Mutating a minibinder against a NifU-like protein

The target is a NifU-like protein from Actinomycetes, or possibly one domain of it. Its binding site is formed mainly by two helical stretches and the loop that leads into the second.

Target sequence: MTEPEKIEQFRRTLAQDGYHLAVAESPGSVVVTITADPESCNDCLAPKAVLRGMLAPALGVPPEDIELRYPGEAGEDTEGKNT

Starting sequence of the 71-residue minibinder: SRRQLKQFLKLFLPFVMNNPDQLEESLRFLREMEREEFGGMIEGDVERIIRAFRRDIRRGERLLKEVIRRL

Co-folded model of the target and the binder:
């Protein structure tokens, strides 16, 4: 199975549980963002170490080059920065 | 947690089935992650899954699916 097909399989499996995978390649890193449908459990995803280990061969990069973002972590913490 | 472990195994199933030329590496990853990230919660089942995959990939597939369903 090719690398794009491997990523599509991950995307498909996650989508069955209401999670959505987005991959953005940058110089020096790959950003993988997982978002969840409103009904999905934010803390039911496997630990990041697990996903990095499976995504790394699918993306063709070392696990340390993957910036993995889980639902509710980054970009949603605005409590201290409003007003 | 048990829900996180279920999610891992659901992702692992197509991962291992679509990369049979890397079976031993995949099985080592399964054992290591279950031990390291989940504290060996289902260590017995993991060892049975590994033995099944080594004998017959279809046996491994069936047992892994059953373990997923039970979680």
């Amino acid at each position: 199975m090719t690398e794009p097909e491997k990523i599509e399989q991950f995307r498909r499996t996650l989508a069955q549980d209401g999670y959505h995978l987005a991959v953005a390649e940058s110089p020096g890193s790959v950003v993988v963002t997982i978002t969840a449908d409103p009904e999905s459990c934010n803390d039911c995803l496997a630990p990041k170490a697990v996903l990095r280990g499976m995504l790394a061969p699918a993306l063709g990069v070392p696990p340390e080059d993957i910036e993995l973002r889980y639902p509710g972590e980054a970009g949603e913490d605005t409590e201290g920065k409003n007003t | 947690s048990r829900r996180q472990l279920k999610q891992f195994l659901k992702l692992f199933l197509p991962f291992v089935m679509n990369n049979p030329d890397q079976l031993e590496e995949s099985l080592r990853f399964l054992r290591e992650m279950e031990r390291e990230e989940f504290g060996g919660m289902i260590e017995g089942d993991v060892e049975r899954i590994i033995r099944a995959f080594r004998r017959d990939i279809r046996r491994g597939e069936r047992l892994l699916k059953e373990v997923i369903r039970r979680l």

All structures here are computed models of the binder with its target, and all outcomes are predictions drawn from them, not measurements.

At the start, the binder's first helix lies across the site, reaching from the target loop around Leu45 to the helical surface around target Phe10 and Met54. Its second helix meets the target between Pro47 and Met54. Each step makes one mutation in the binder and is compared with the parent sequence, the best design so far.

The first step puts tryptophan in place of Phe29, in the second helix, and predicted binding stays about the same. Both rings rest against target Val50, Gly53 and Met54. The position seems to have room for a larger aromatic group without profiting from it, so the parent sequence keeps phenylalanine.

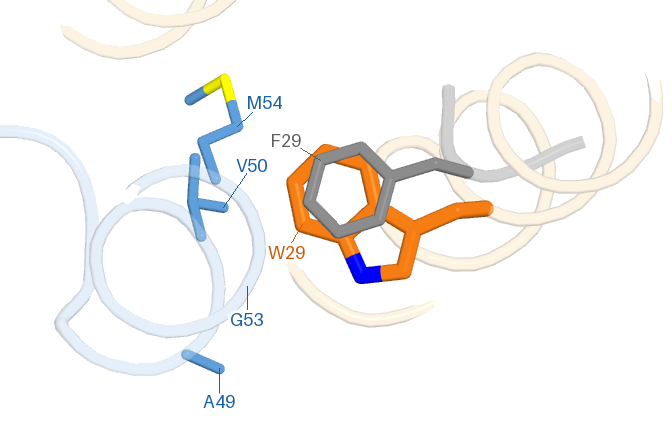
Tryptophan (orange) in place of binder Phe29 (gray), with target Ala49, Val50, Gly53 and Met54 in blue. Here and below, any dashes link polar atoms that lie close in one sampled model; some don't hold up in repeat predictions, and the text doesn't count them.

Asparagine in place of Gln7, in the first helix, is predicted to boost binding. Glutamine hydrogen-bonds to target Asp17, whereas asparagine, one methylene shorter, bonds to the backbone of target Ala46. Both touch target Leu45. The shorter amide may fit more comfortably beside this loop, and Asn7 enters the parent sequence.

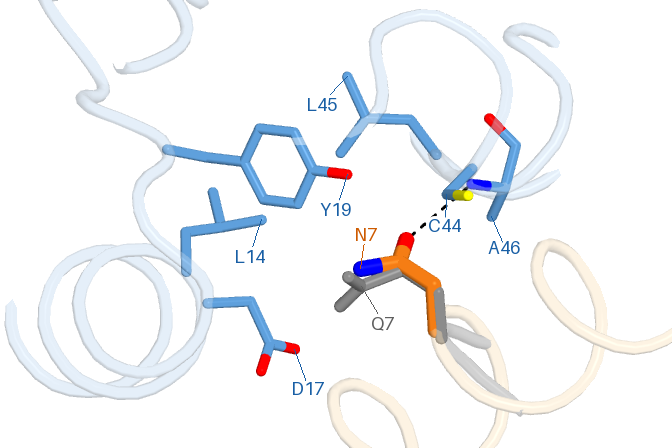
Asparagine in place of binder Gln7, with target Asp17, Leu45 and Ala46.

The next step, valine in place of Pro14, is predicted to strengthen binding. Proline touches only target Gln9, while valine also reaches target Phe10 and Thr13. Its branched side chain covers more of the target helix, and it supplies the backbone NH that proline lacks, which may steady the binder's first helix. Val14 is carried forward.

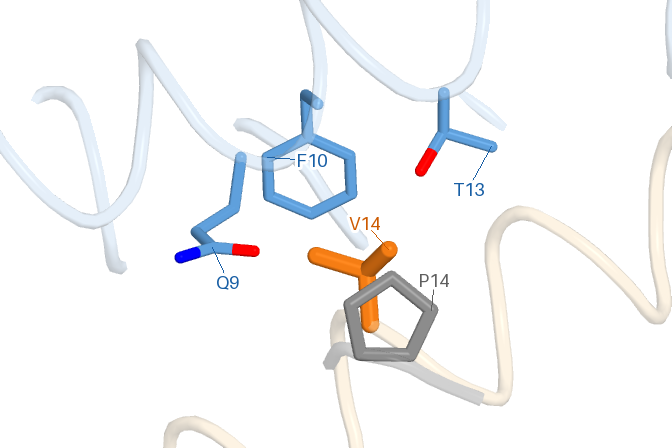
Valine in place of binder Pro14, with target Gln9, Phe10 and Thr13.

At the end of the first helix, glutamine in place of Asn18 is predicted to boost binding. Asparagine simply leans on target Lys6. Glutamine keeps that contact and hydrogen-bonds to the Lys6 backbone and to target Gln9. Its longer reach apparently outweighs losses nearby, where binder Phe15 leaves target Phe10 and binder Asn19 gives up its bond to target Lys6. The parent sequence now holds Asn7, Val14 and Gln18.

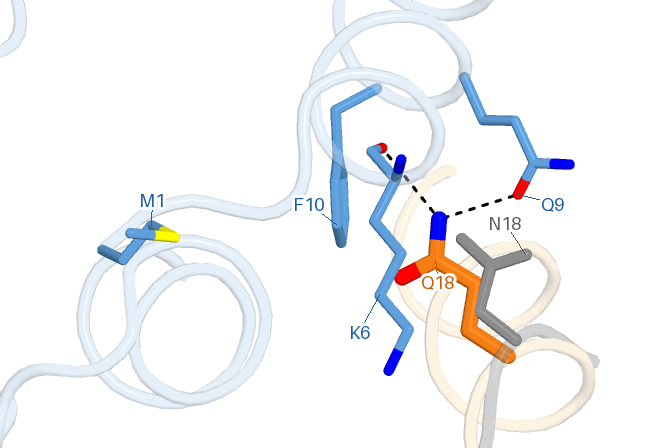
Glutamine in place of binder Asn18, with target Met1, Lys6, Gln9 and Phe10.

Aspartate in place of Asn7 leaves predicted binding essentially unchanged. Nearly identical in shape, it preserves the contact with target Leu45 and the hydrogen bond to the target's Ala46 backbone. It also brings a negative charge near target Asp17, with no evident net cost. Asn7 stays.

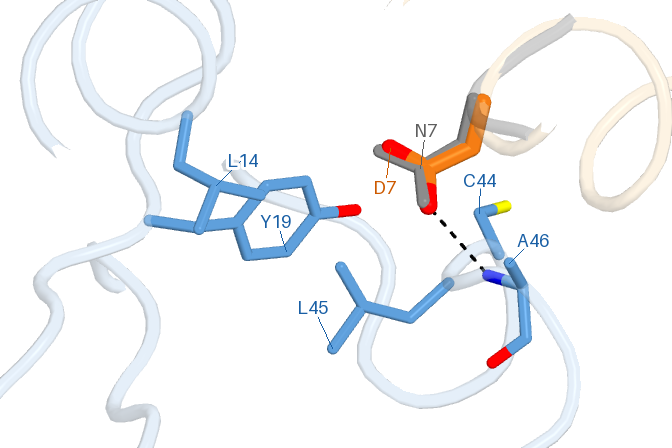
Aspartate in place of binder Asn7, with target Cys44, Leu45 and Ala46.

In the second helix, isoleucine in place of Phe38 is predicted to weaken binding sharply. The phenyl ring lies against target Pro47, but isoleucine finds no lasting contact, and binder Glu37 parts from target Val50. Aromatic faces pair well with proline rings, an arrangement that a shorter, branched side chain probably cannot reproduce. Phe38 is retained.

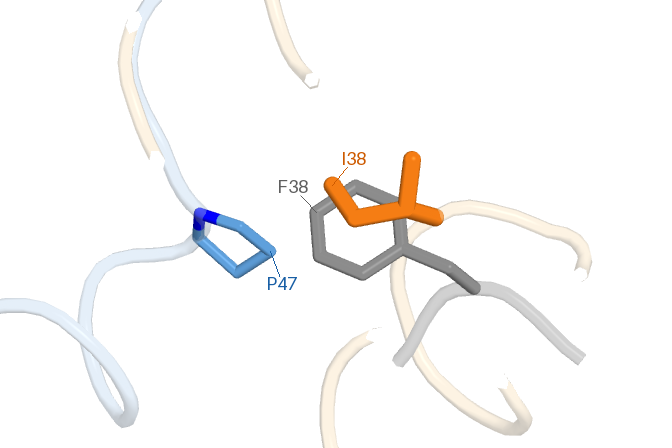
Isoleucine in place of binder Phe38, with target Pro47.

Arginine in place of Lys10, midway along the first helix, is predicted to diminish binding. Lysine forms a salt bridge with target Asp17. Arginine maintains it and also touches and hydrogen-bonds to target Gln16. These contacts do not explain the decline, a reminder that added interactions need not improve a design. The mutation is dropped.

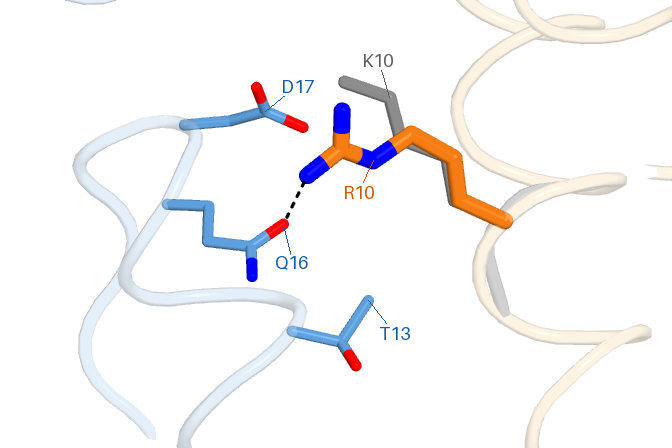
Arginine in place of binder Lys10, with target Thr13, Gln16 and Asp17.

With glutamate in place of Lys10, predicted binding hardly moves. The salt bridge to target Asp17 gives way to a pairing of like charges, which would ordinarily be unfavorable. The bridge therefore seems to contribute little, perhaps because water screens the charges. The parent sequence keeps lysine.

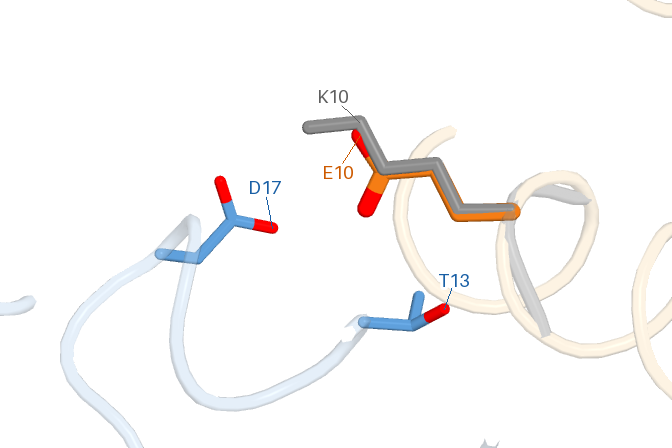
Glutamate in place of binder Lys10, with target Thr13 and Asp17.

Glutamine in place of Asn7 restores the starting residue and is predicted to weaken binding. It regains the hydrogen bond to target Asp17 while keeping the Leu45 contact and the Ala46 backbone bond on the target loop, though binder Val14 loses target Thr13. That backbone bond alone thus cannot explain asparagine's advantage. Since aspartate does about as well as asparagine, short length is the likelier reason. Asn7 remains.

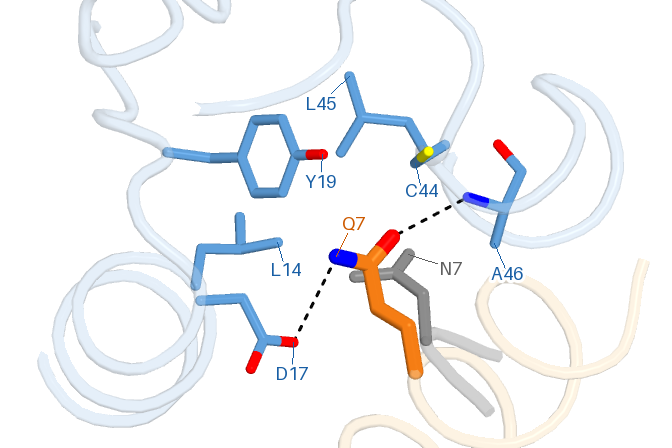
Glutamine in place of binder Asn7, with target Asp17, Leu45 and Ala46.

Tyrosine in place of Phe15, in the first helix, makes no appreciable difference to predicted binding. Either ring sits against target Met54 and Pro57, and the added hydroxyl finds no hydrogen-bonding partner on the target. The parent sequence is unchanged.

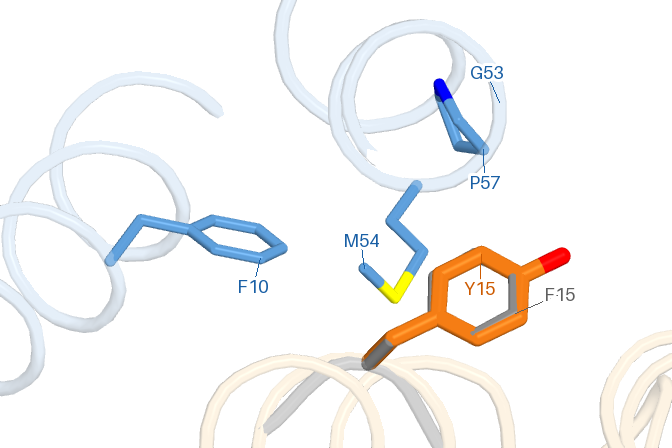
Tyrosine in place of binder Phe15, with target Met54 and Pro57.

At the same position, asparagine in place of Phe15 is predicted to diminish binding. It still touches target Met54 and bonds to its backbone, but no longer reaches target Pro57. Binder Phe12 also loses target Met54, and binder Glu37 loses target Val50. A hydrogen bond appears to be poor compensation for the broad surface of an aromatic ring, so Phe15 stays.

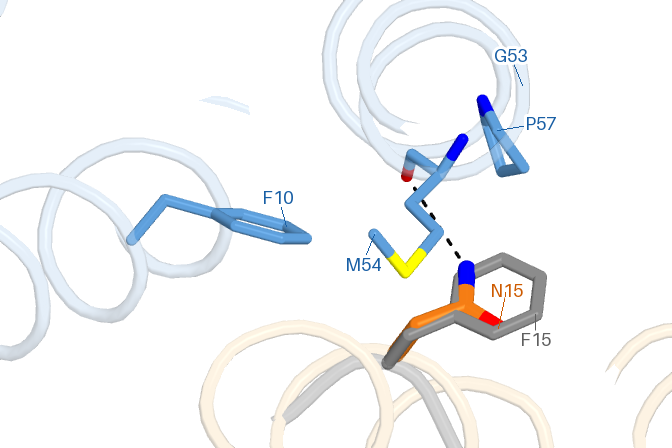
Asparagine in place of binder Phe15, with target Met54 and Pro57.

The following step puts valine in place of Phe29 and is predicted to weaken binding. Where the ring spans target Val50, Gly53 and Met54, valine makes no persistent contact. Binder Glu37 and Phe38 also come away from target Pro47, suggesting that a large residue here helps seat the second helix. Valine is hydrophobic but probably too short, and it is not kept.

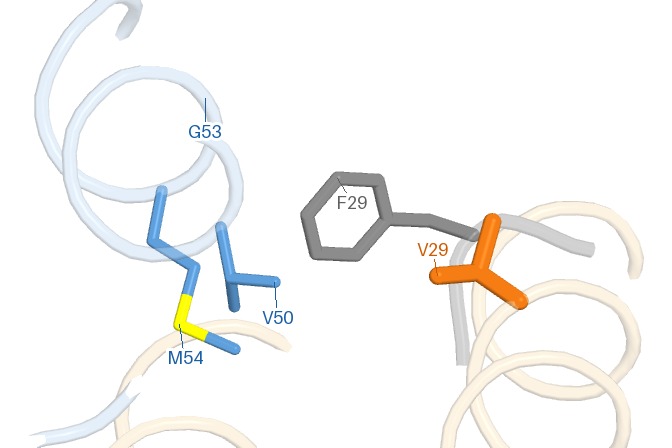
Valine in place of binder Phe29, with target Val50, Gly53 and Met54.

Near the binder's amino terminus, glutamate in place of Arg3 is predicted to be roughly neutral for binding. Both side chains touch target Cys44, so this contact seems indifferent to the sign of the charge. Arg3 remains in the parent sequence.

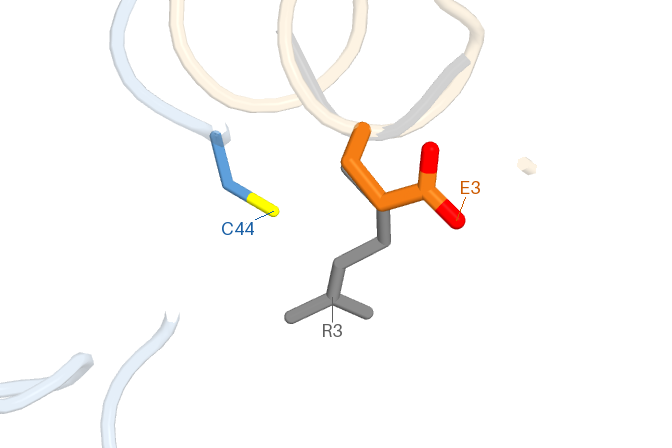
Glutamate in place of binder Arg3, with target Cys44.

One residue along, phenylalanine in place of Gln4 is predicted to diminish binding greatly. Glutamine touches target Cys44 and Leu45 and hydrogen-bonds to the Leu45 backbone. The ring extends the contact to target Ala46 and Pro47 but cannot make that bond. Meanwhile binder Asn7 swaps the loop for target Asp17, and binder Leu11 loses target Met54. The bulk likely disrupts a polar fit along the loop backbone, and Gln4 is retained.

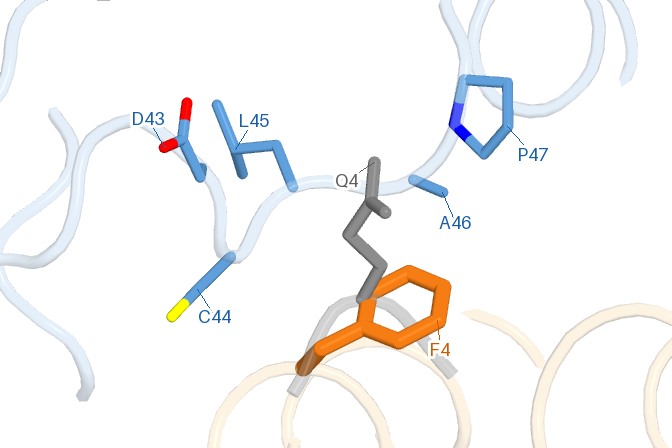
Phenylalanine in place of binder Gln4, with target Cys44, Leu45, Ala46 and Pro47.

Tyrosine in place of Leu11, in the middle of the first helix, is predicted to weaken binding substantially. Leucine nestles among target Phe10, Thr13, Leu14 and Met54, bridging both helical parts of the site. Tyrosine keeps all of these except Phe10. A rigid ring with a polar tip probably fits this largely nonpolar hollow poorly. The mutation is set aside.

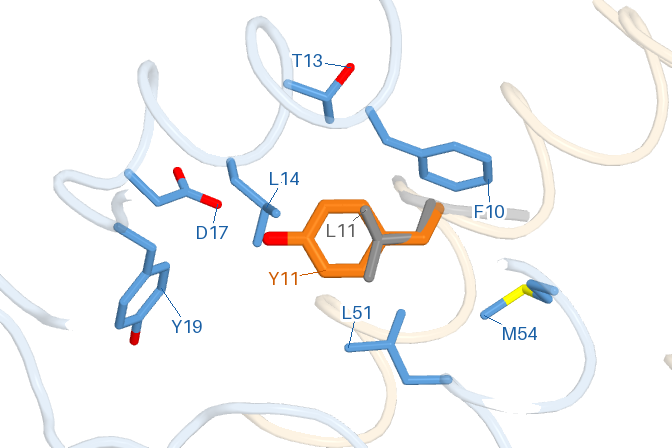
Tyrosine in place of binder Leu11, with target Phe10, Thr13, Leu14 and Met54.

Putting arginine in place of Val14 is predicted to diminish binding. Valine's close fit against target Gln9, Phe10 and Thr13 is exchanged for a hydrogen bond to Thr13. As the comparison with proline also suggests, covering this patch seems to matter, and the long, charged side chain does not do so. Val14 stays.

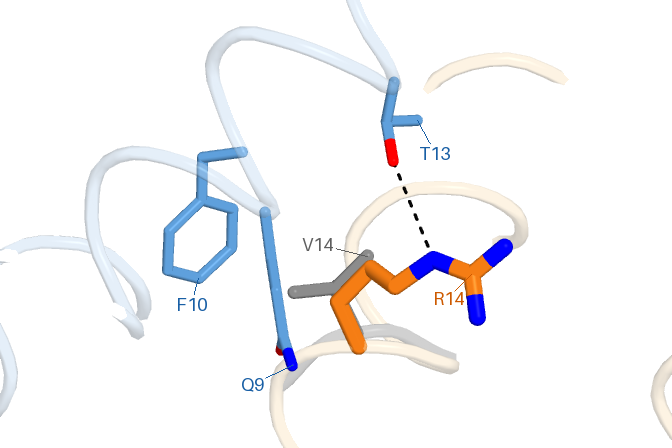
Arginine in place of binder Val14, with target Gln9, Phe10 and Thr13.

With methionine in place of Phe38, binding is predicted to weaken severely. Though flexible and hydrophobic, methionine does not hold the ring's contact with target Pro47. Binder Phe29 also loses target Met54, and binder Glu37 loses target Val50. Together with the isoleucine result, this points to a need for the ring's shape, and Phe38 is kept.

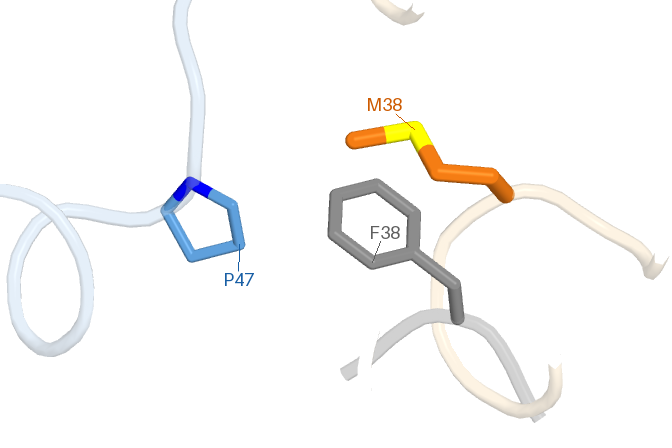
Methionine in place of binder Phe38, with target Pro47.

Tryptophan in place of Leu11 is predicted to diminish binding by a wide margin. It retains leucine's contacts with target Phe10, Leu14 and Met54, loses target Thr13, and reaches target Leu51 and Leu55. Since both tyrosine and tryptophan fare badly, the hollow probably selects for size and shape more than for sheer hydrophobic surface. Leu11 remains.

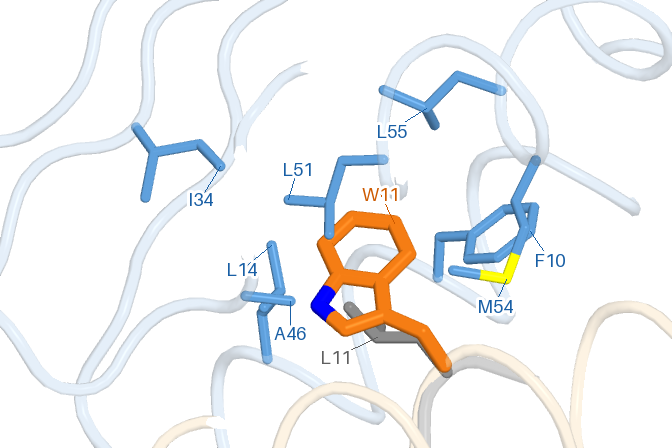
Tryptophan in place of binder Leu11, with target Phe10, Leu14, Leu51, Met54 and Leu55.

Glutamine in place of Phe29 is predicted to weaken binding. The ring's contacts with target Val50, Gly53 and Met54 disappear, while binder Glu37 slips from target Val50 and binder Phe38 from target Pro47. Only phenylalanine and tryptophan hold this surface among the residues tried, which suggests that it favors a broad aromatic face. The parent sequence keeps Phe29.

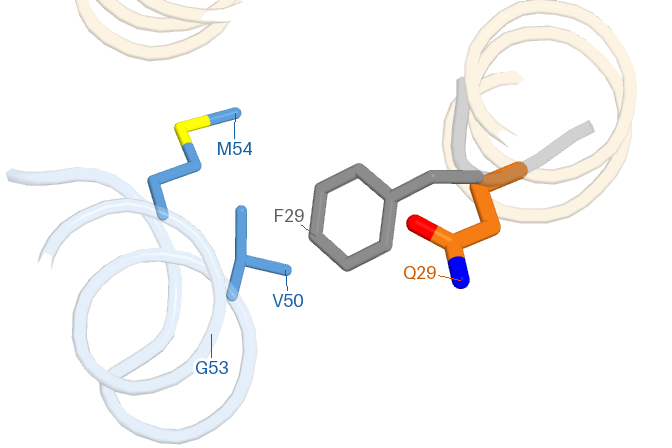
Glutamine in place of binder Phe29, with target Val50, Gly53 and Met54.

The best design overall has asparagine in place of Gln7, valine in place of Pro14 and glutamine in place of Asn18. It is predicted to bind far more strongly than the starting design, and its interface is modeled with confidence.

Final sequence: SRRQLKNFLKLFLVFVMQNPDQLEESLRFLREMEREEFGGMIEGDVERIIRAFRRDIRRGERLLKEVIRRL

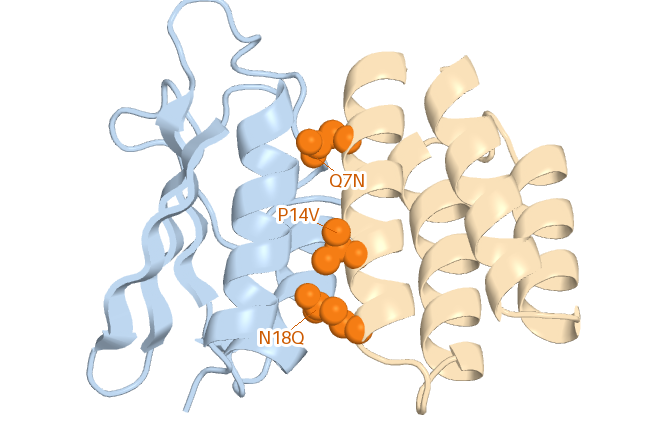
The final complex, with the target in pale blue, the binder in pale orange, and binder Asn7, Val14 and Gln18 as orange spheres.

The predictions favor a binder with a closely fitted nonpolar center. On the first helix, that means leucine at position 11 between target Phe10, Leu14 and Met54, a compact valine at 14 against target Gln9, Phe10 and Thr13, and phenylalanine or tyrosine at 15 over target Met54 and Pro57. On the second helix, it means phenylalanine or tryptophan at 29 across target Val50, Gly53 and Met54, and phenylalanine at 38 against target Pro47.

Around that center, they favor polar side chains of suitable length to reach the target's backbone: binder Gln4 for target Leu45, asparagine or aspartate at binder position 7 for target Ala46, and binder Gln18 for target Lys6. Reversing the charge at binder position 3 or 10 matters little. The binder changes they discourage are large rings at 4 and 11, glutamine at 7, arginine at 10 or 14, and loss of the aromatic ring at 15, 29 or 38.